A phenylalanine on one of the target's helices sat at the centre of this site, its ring covered by the first helix of the starting design. The target was tRNA adenosine deaminase from Corynebacterium, possibly a single domain of it, and the binder was a 74-residue minibinder. All structures and binding effects here were computed, and would need experiments to confirm them.

Target sequence: MAKTIVLHPFEGVEFPTPSGTGMVRFGDDLDAVAAVLGPDFTRTPGSSRITFDEPFVHVSIGDGGVEFIELAADEPGAAIELGGVDLARLDAIECARHLREVNGDADVNEDEAPASYVYAGIGVSVWQSHALQTALDELAAARAADEEPEEGIDFFEGEVELARHFEAIGLASRGYVQEYFA

Starting binder sequence: MSREFTVNEKALIFWLARDAAEYIRANGDTDADANVGLFEDQVEALAEKIDADYDDVLEAFMDQLRQRARRGFR

Predicted starting complex, target first:
């Protein structure tokens, strides 16, 4: 049975639960979040970030409640859908292109492109520690080098596979997006 | 402007940088330059192993570490 997580821009994230589905909404307090994600979470003293392990989710809870929800996108068997499209199945280049289309004419923060994008029109962010395009470029350069044994090529091929998909997909409240981009 | 590294030497340097980035992020940080001191002994050992100047290996390592240690899921 596949798990399906559904992004609802500027409203929250819908998670599967044993009884069906539950929604973590922007503005929720921790008790409301735990009612959906369960009572077992980790918190660093003085931090707004709360970590749930099942599913693996970071929730940032500020003075006004939940303001950012970040999902591990690299876990097998989990769908993360926006408008019926599973973002976790797209490779990082395809995913970025799709999100830009959905974002329309709204701003995109590309300060850390191609590893990270923030799509202001839908409050979606994506991130990976080593960008797929960079990994592809490095592999191409390694293959063009005439002097190297296969072990180095194998490493760079592995890097492309590790970079195939974004590692994190986040959803932000309107206020959080505005503070991030201001 | 520095020594050119072979594909295998680059792979070793980039692997070390990937491991260092995971360590930094696991400790709640994303500042590669502030954390370089944690990895200097390892960079020096790698430079000796591949018969390269420490500063050349450090430069390549730091270029990769800055890219990989950026904010993220962790």
């Amino acid at each position: 049975m596949a798990k399906t997580i559904v992004l609802h821009p500027f409203e929250g994230v819908e998670f599967p639960t044993p009884s069906g589905t539950g929604m973590v909404r922007f503005g929720d307090d921790l008790d409301a979040v735990a009612a959906v994600l369960g009572p077992d979470f980790t918190r660093t003293p003085g931090s707004s970030r709360i970590t749930f392990d099942e599913p693996f989710v970071h929730v940032s809870i500020g003075d006004g409640g939940v303001e950012f929800i970040e999902l591990a996108a690299d876990e097998p068997g989990a769908a993360i859908e926006l408008g019926g499209v599973d973002l976790a199945r797209l490779d990082a280049i395809e995913c970025a292109r799709h999100l830009r289309e959905v974002n329309g004419d709204a701003d995109v923060n590309e300060d850390e492109a191609p590893a990270s994008y923030v799509y202001a029109g839908i409050g979606v962010s994506v991130w990976q520690s080593h960008a797929l395009q960079t990994a592809l470029d490095e592999l191409a350069a390694a293959r063009a080098a005439d002097e190297e044994p296969e072990e180095g090529i194998d490493f760079f091929e592995g890097e492309v596979e590790l970079a195939r998909h974004f590692e994190a997909i986040g959803l932000a409240s309107r206020g959080y997006v505005q503070e991030y981009f201001a | 402007m520095s020594r050119e590294f072979t594909v295998n030497e680059k792979a070793l340097i980039f692997w070390l940088a990937r491991d260092a980035a995971e360590y930094i992020r696991a400790n709640g940080d994303t500042d590669a330059d502030a954390n370089v001191g944690l990895f200097e002994d390892q960079v020096e050992a790698l430079a000796e192993k591949i018969d390269a100047d420490y500063d050349d290996v450090l430069e390549a390592f730091m270029d990769q570490l800055r890219q990989r240690a950026r904010r993220g899921f962790r």

That phenylalanine was F155, and the binder's A11, F14 and W15 lay against it. Nearby, the binder's V7 and N8 met the target around G152, while its R18 and R68 formed salt bridges with the target's E159. Each variant carried one binder mutation and was compared with the baseline, the best design up to that point.

## Variant 1: F73→V

F73→V was predicted to bind about as well as the starting design. The binder's F73, in the C-terminal loop, had only grazed the target's E70 and W127, and valine kept no lasting contact. The ring appeared to contribute little at this stage, although the binder also took a different pose, which blurred the comparison. F73 was kept.

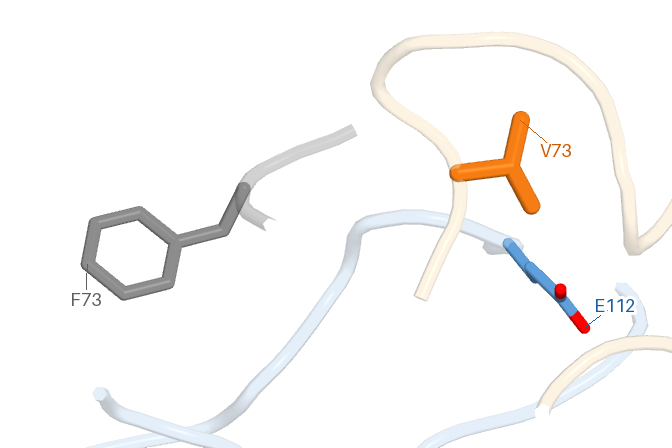
F73→V near the target's E112, with the old binder laid onto the new pose; in the close-ups the old side chain is gray, the new one orange and the target's residues blue. Each close-up shows one of several predicted models, with close polar atoms joined by dashes; some don't hold up in repeat predictions, and the text doesn't count them.

## Variant 2: F14→N

Predicted binding was greatly improved in the F14→N variant. In helix 1, the binder's F14 had rested against the target's F155 and F156, whereas asparagine touched only F155. A shorter contact list did not explain the gain. One possibility was that the bulky ring had crowded the target's aromatic pair, and that a smaller side chain let the helix settle. This variant became the baseline.

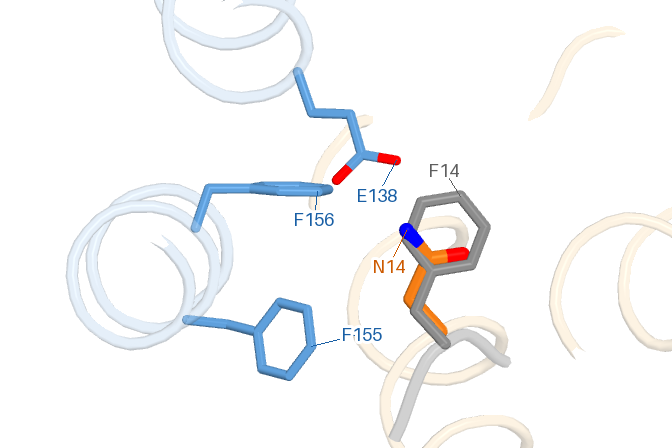
F14→N with the target's E138, F155 and F156.

## Variant 3: A11→Q

With A11→Q, the binder was predicted to underperform the baseline by a wide margin. The methyl group of A11, in binder helix 1, had sat against the target's F155. With glutamine there, the complex could not be modelled reliably. A longer side chain probably had no room where the two helices came so close, and alanine stayed.

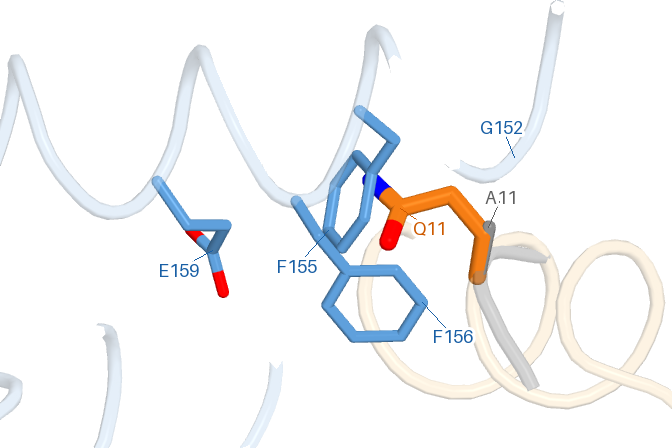
A11→Q, laid onto the earlier design's pose, with the target's G152, F155, F156 and E159.

## Variant 4: R71→K

Judged against the baseline, R71→K made no real difference to predicted binding. Arginine and lysine at this position in the binder's C-terminal loop both just brushed the target's W127. The swap preserved the positive charge, and the guanidinium group seemed to have no special job. The mutation was not carried forward.

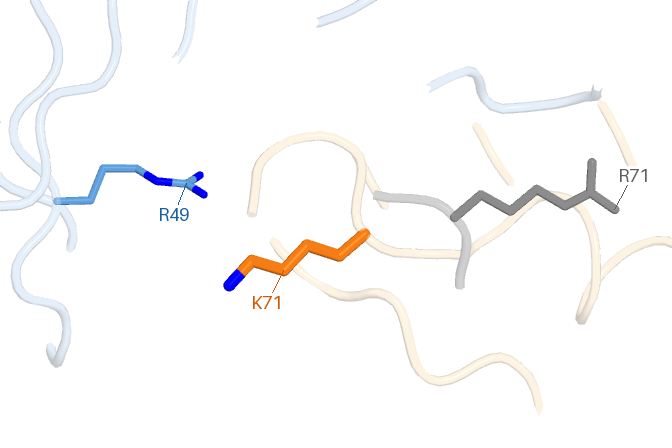
R71→K near the target's R49, with the old binder laid onto the new pose.

## Variant 5: A11→I

A11→I came out far worse than the baseline in the prediction. Where the binder's alanine had touched the target's F155, isoleucine met the target's F56, A72 and A168, with the binder in a different pose. The new contacts therefore reflected displacement from the original fit. Since a hydrophobic replacement had fared as poorly as a polar one, size looked like the main problem, and A11 was retained.

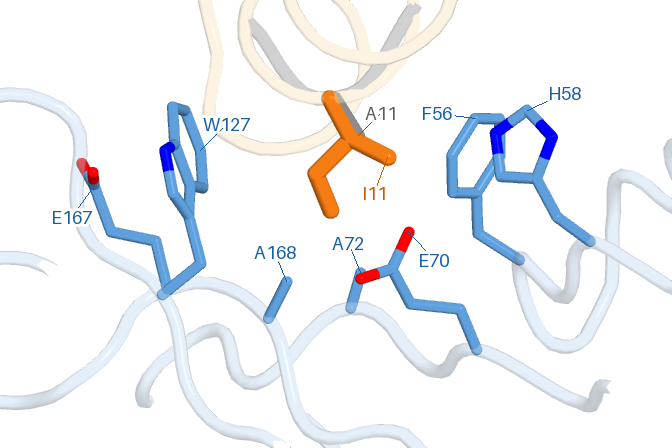
A11→I with the target's F56, H58, E70, A72, W127, E167 and A168, the old binder laid onto the new pose.

## Variant 6: R18→F

Modelled binding was severely impaired in the R18→F variant. R18, in binder helix 1, had lain along the target's E159 and L162 and formed a salt bridge with E159. Phenylalanine left the binder without a dependable placement. Arginine offers both an aliphatic stem for a leucine and a charged tip for a glutamate, and a rigid, neutral ring presumably could not serve both. The baseline stood.

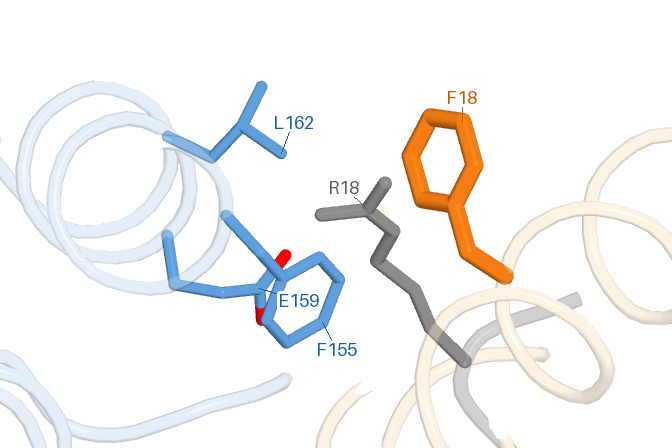
R18→F with the target's F155, E159 and L162.

## Variant 7: R68→L

The R68→L binder was expected to fall far short of the baseline. From helix 3, the binder's R68 had leaned on the target's H130 and given E159 another salt-bridge partner. No trustworthy arrangement of the complex emerged with leucine. Shorter and uncharged, it could not pair with the glutamate, which plausibly cost helix 3 its anchor. R68 was kept.

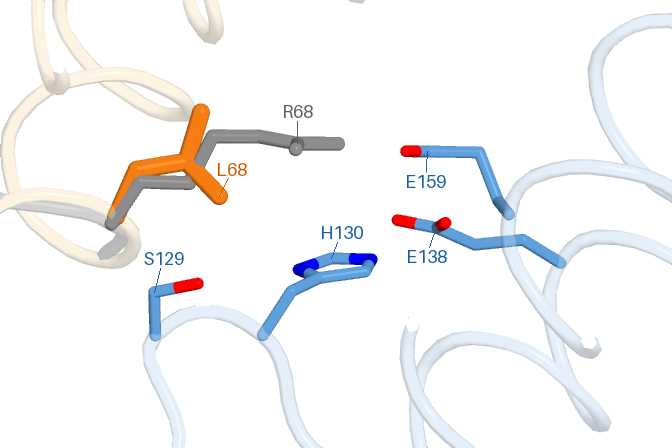
R68→L, laid onto the earlier design's pose, with the target's S129, H130, E138 and E159.

## Variant 8: Q64→F

Relative to the baseline, Q64→F sharply diminished predicted binding. Q64, in binder helix 3, had hydrogen-bonded to the target's E138, which phenylalanine hardly reached. Elsewhere, the binder's A69 gained contact with the target's W127 and S129, including a backbone-to-backbone hydrogen bond with S129, while the binder's R18 lost touch with the target's L162.

These shifts suggested that the ring had nudged the binder out of position, besides removing a hydrogen-bond donor from beside a carboxylate. The mutation was dropped.

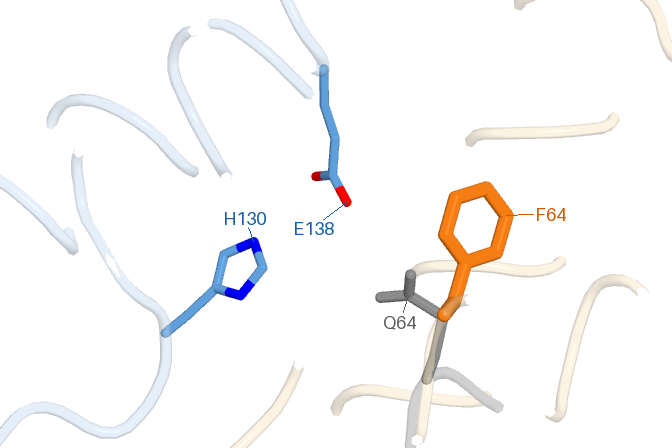
Q64→F with the target's H130 and E138.

## Variant 9: R25→Q

R25→Q was computed to be worse than the baseline. R25, further along binder helix 1, had rested on the target's strand residue W127, and glutamine made only glancing contact with it. Arginine is long and its flat, charged end suits an indole ring, so the loss of reach, charge or both could account for the decline. R25 stayed.

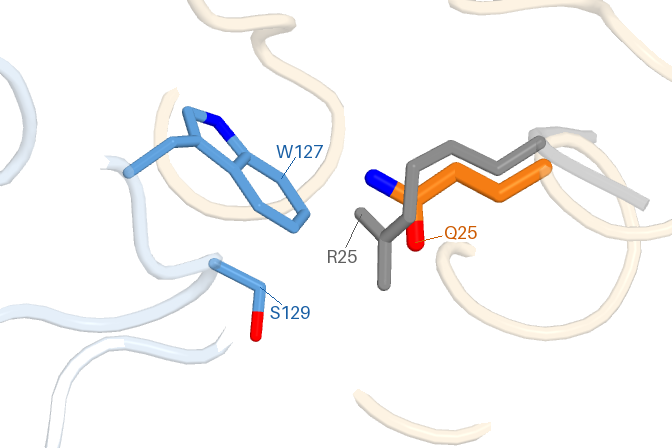
R25→Q with the target's W127 and S129.

## Variant 10: N8→D

Predicted binding was improved in the N8→D variant. N8, near the start of binder helix 1, had hydrogen-bonded to the backbone of the target's G152. Aspartate bonded to the backbone of the target's E150, E151 and G152, and also nestled against P149 and E150.

Here a target loop ran into a helix, an arrangement that typically leaves backbone NH groups exposed. A carboxylate is well suited to capping them, and this apparently outweighed the nearby negative charge of E150. The variant, carrying N14 and D8, became the baseline.

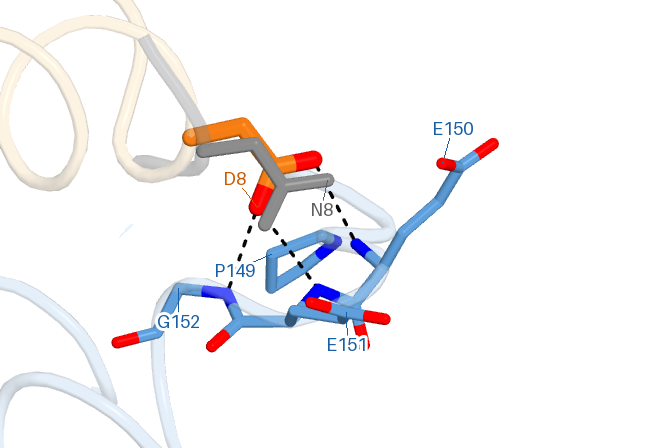
N8→D with the target's P149, E150, E151 and G152.

## Variant 11: R18→Y

With R18→Y, the binder was predicted to underperform the new baseline. Tyrosine held no persistent contact with the target, giving up arginine's salt bridge to E159 and its contact with L162. The binder's R74 gained a backbone hydrogen bond to the target's Y176, but that did not make up the difference. Both aromatic replacements at position 18 thus pointed to a need for a flexible, positive side chain, and R18 remained.

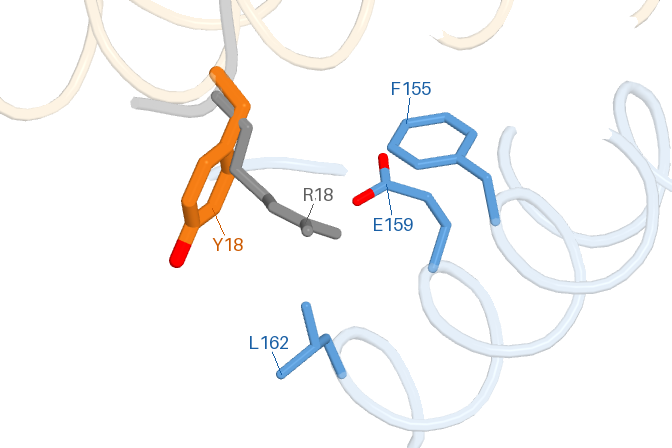
R18→Y with the target's F155, E159 and L162.

## Variant 12: R68→K

Against the baseline, R68→K greatly weakened modelled binding. The binder's R68 had lain against the target's H130, hydrogen-bonded to it and formed a salt bridge with E159. Lysine retained only the hydrogen bond, and the binder's R18 also lost its close packing with E159. Positive charge alone was evidently not enough. Taken with the leucine variant, this suggested that arginine's length and broad guanidinium group were needed to span H130 and E159. R68 was again kept.

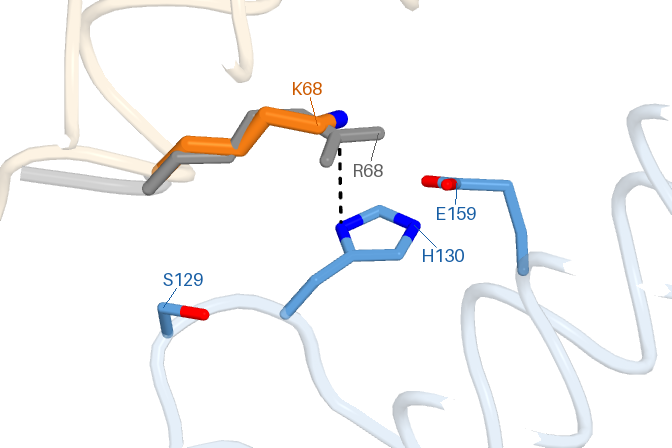
R68→K with the target's S129, H130 and E159.

## Variant 13: V7→L

V7→L was far worse than the baseline in the prediction. V7, in binder helix 1, had fitted among the target's A142, E147, P149, G152 and F156, with a backbone hydrogen bond to E147. Leucine kept most of this, trading packing against E147 for contact with the target's I153.

Next door, however, the binder's D8 lost its contact with the target's E150 and its hydrogen bonds to the E150 and E151 backbone. The longer side chain probably propped the helix away from that loop. Valine was retained.

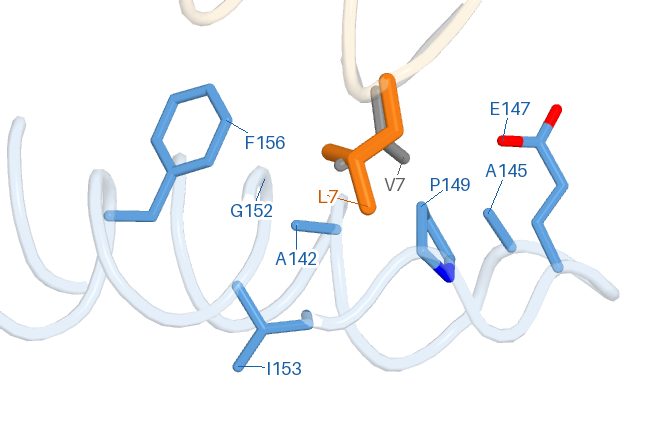
V7→L with the target's A142, A145, E147, P149, G152, I153 and F156.

## Variant 14: A11→V

Computed binding was heavily impaired in the A11→V variant. As with isoleucine, the binder adopted another pose, and position 11 left the target's F155 for its F56 and A72. Even this modest increase in bulk seemed too much for the space beside F155, in line with the other replacements tried there. Alanine stayed.

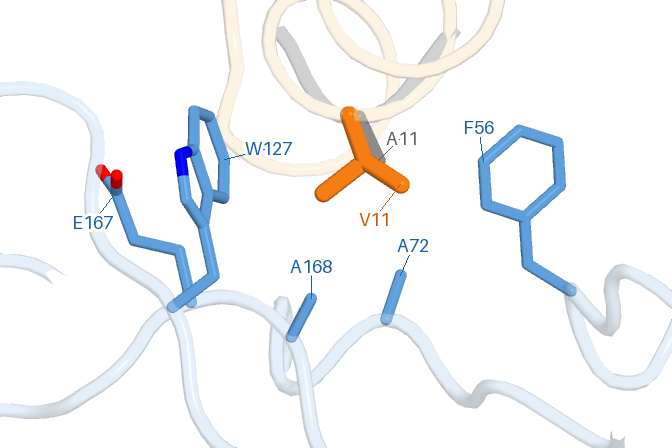
A11→V with the target's F56, A72, W127, E167 and A168, the old binder laid onto the new pose.

## Variant 15: V7→S

The V7→S binder was expected to perform far below the baseline. Serine reached only the target's A142 and P149, losing valine's contacts with E147, G152 and F156. The binder's D8 again came away from the target's E150 and E151, and a regained hydrogen bond from the binder's Q64 to the target's E138 did not compensate.

Small, polar serine probably underfilled the pocket that leucine had overfilled. Both disturbed D8, suggesting that valine positioned its neighbour, and V7 was kept.

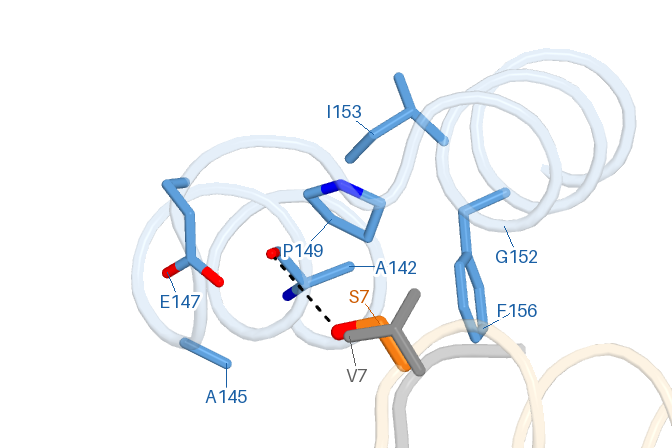
V7→S with the target's A142, A145, E147, P149, G152, I153 and F156.

## Variant 16: R74→K

Judged against the baseline, R74→K left predicted binding essentially unchanged. R74, the binder's last residue, had only skimmed the target's R49, F68 and Y176, and lysine formed no consistent contact. There appeared to be little to lose at this position, and the baseline stood.

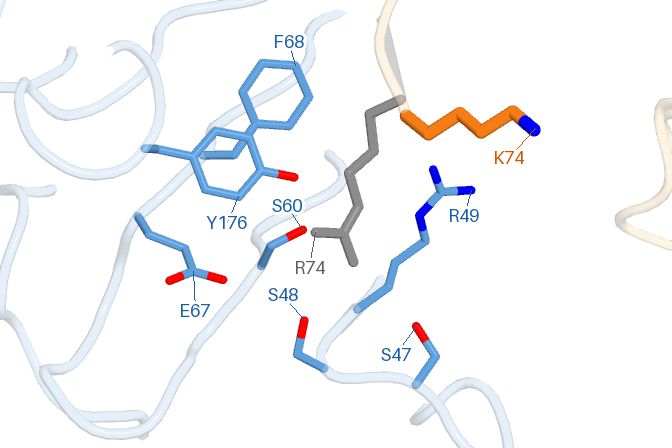
R74→K with the target's S47, S48, R49, S60, E67, F68 and Y176.

## The final design and what the target wanted

The best design combined F14→N and N8→D. It was predicted to bind far better than the starting design, with a confidently modelled interface.

Final binder sequence: MSREFTVDEKALINWLARDAAEYIRANGDTDADANVGLFEDQVEALAEKIDADYDDVLEAFMDQLRQRARRGFR

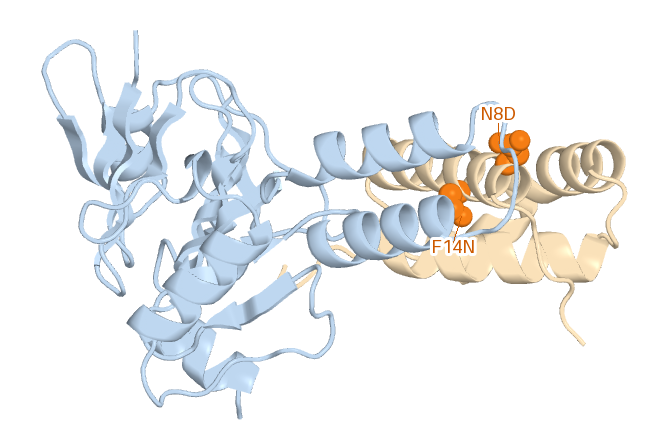
The whole final complex, with the target in pale blue, the binder in pale orange and the side chains that differ from the start as orange spheres.

The predictions favored a close fit of binder helix 1 against the target's F155, with alanine at position 11 and asparagine over phenylalanine at 14. The binder's W15 also touched that ring but was never varied. At the start of the helix, they favored valine at 7 for the pocket between the target's A142, P149 and F156, and aspartate at 8 for the backbone of E150 to G152.

Arginine was preferred at binder positions 18 and 68, both paired with the target's E159, and at 25, against the target's W127. Glutamine was preferred to phenylalanine at 64, near the target's E138. The binder's tail tolerated lysine at 71 and 74. Its F73 ended up against the target's F68, V118, S125, A172, Y176 and Y180, so the early tolerance of valine there might not hold in the final design.

The changes to avoid, by these predictions, were added bulk at 11, a longer or a smaller polar side chain at 7, aromatic rings at 14, 18 or 64, and replacing the arginines at 18, 25 or 68, where even lysine was a poor substitute at 68.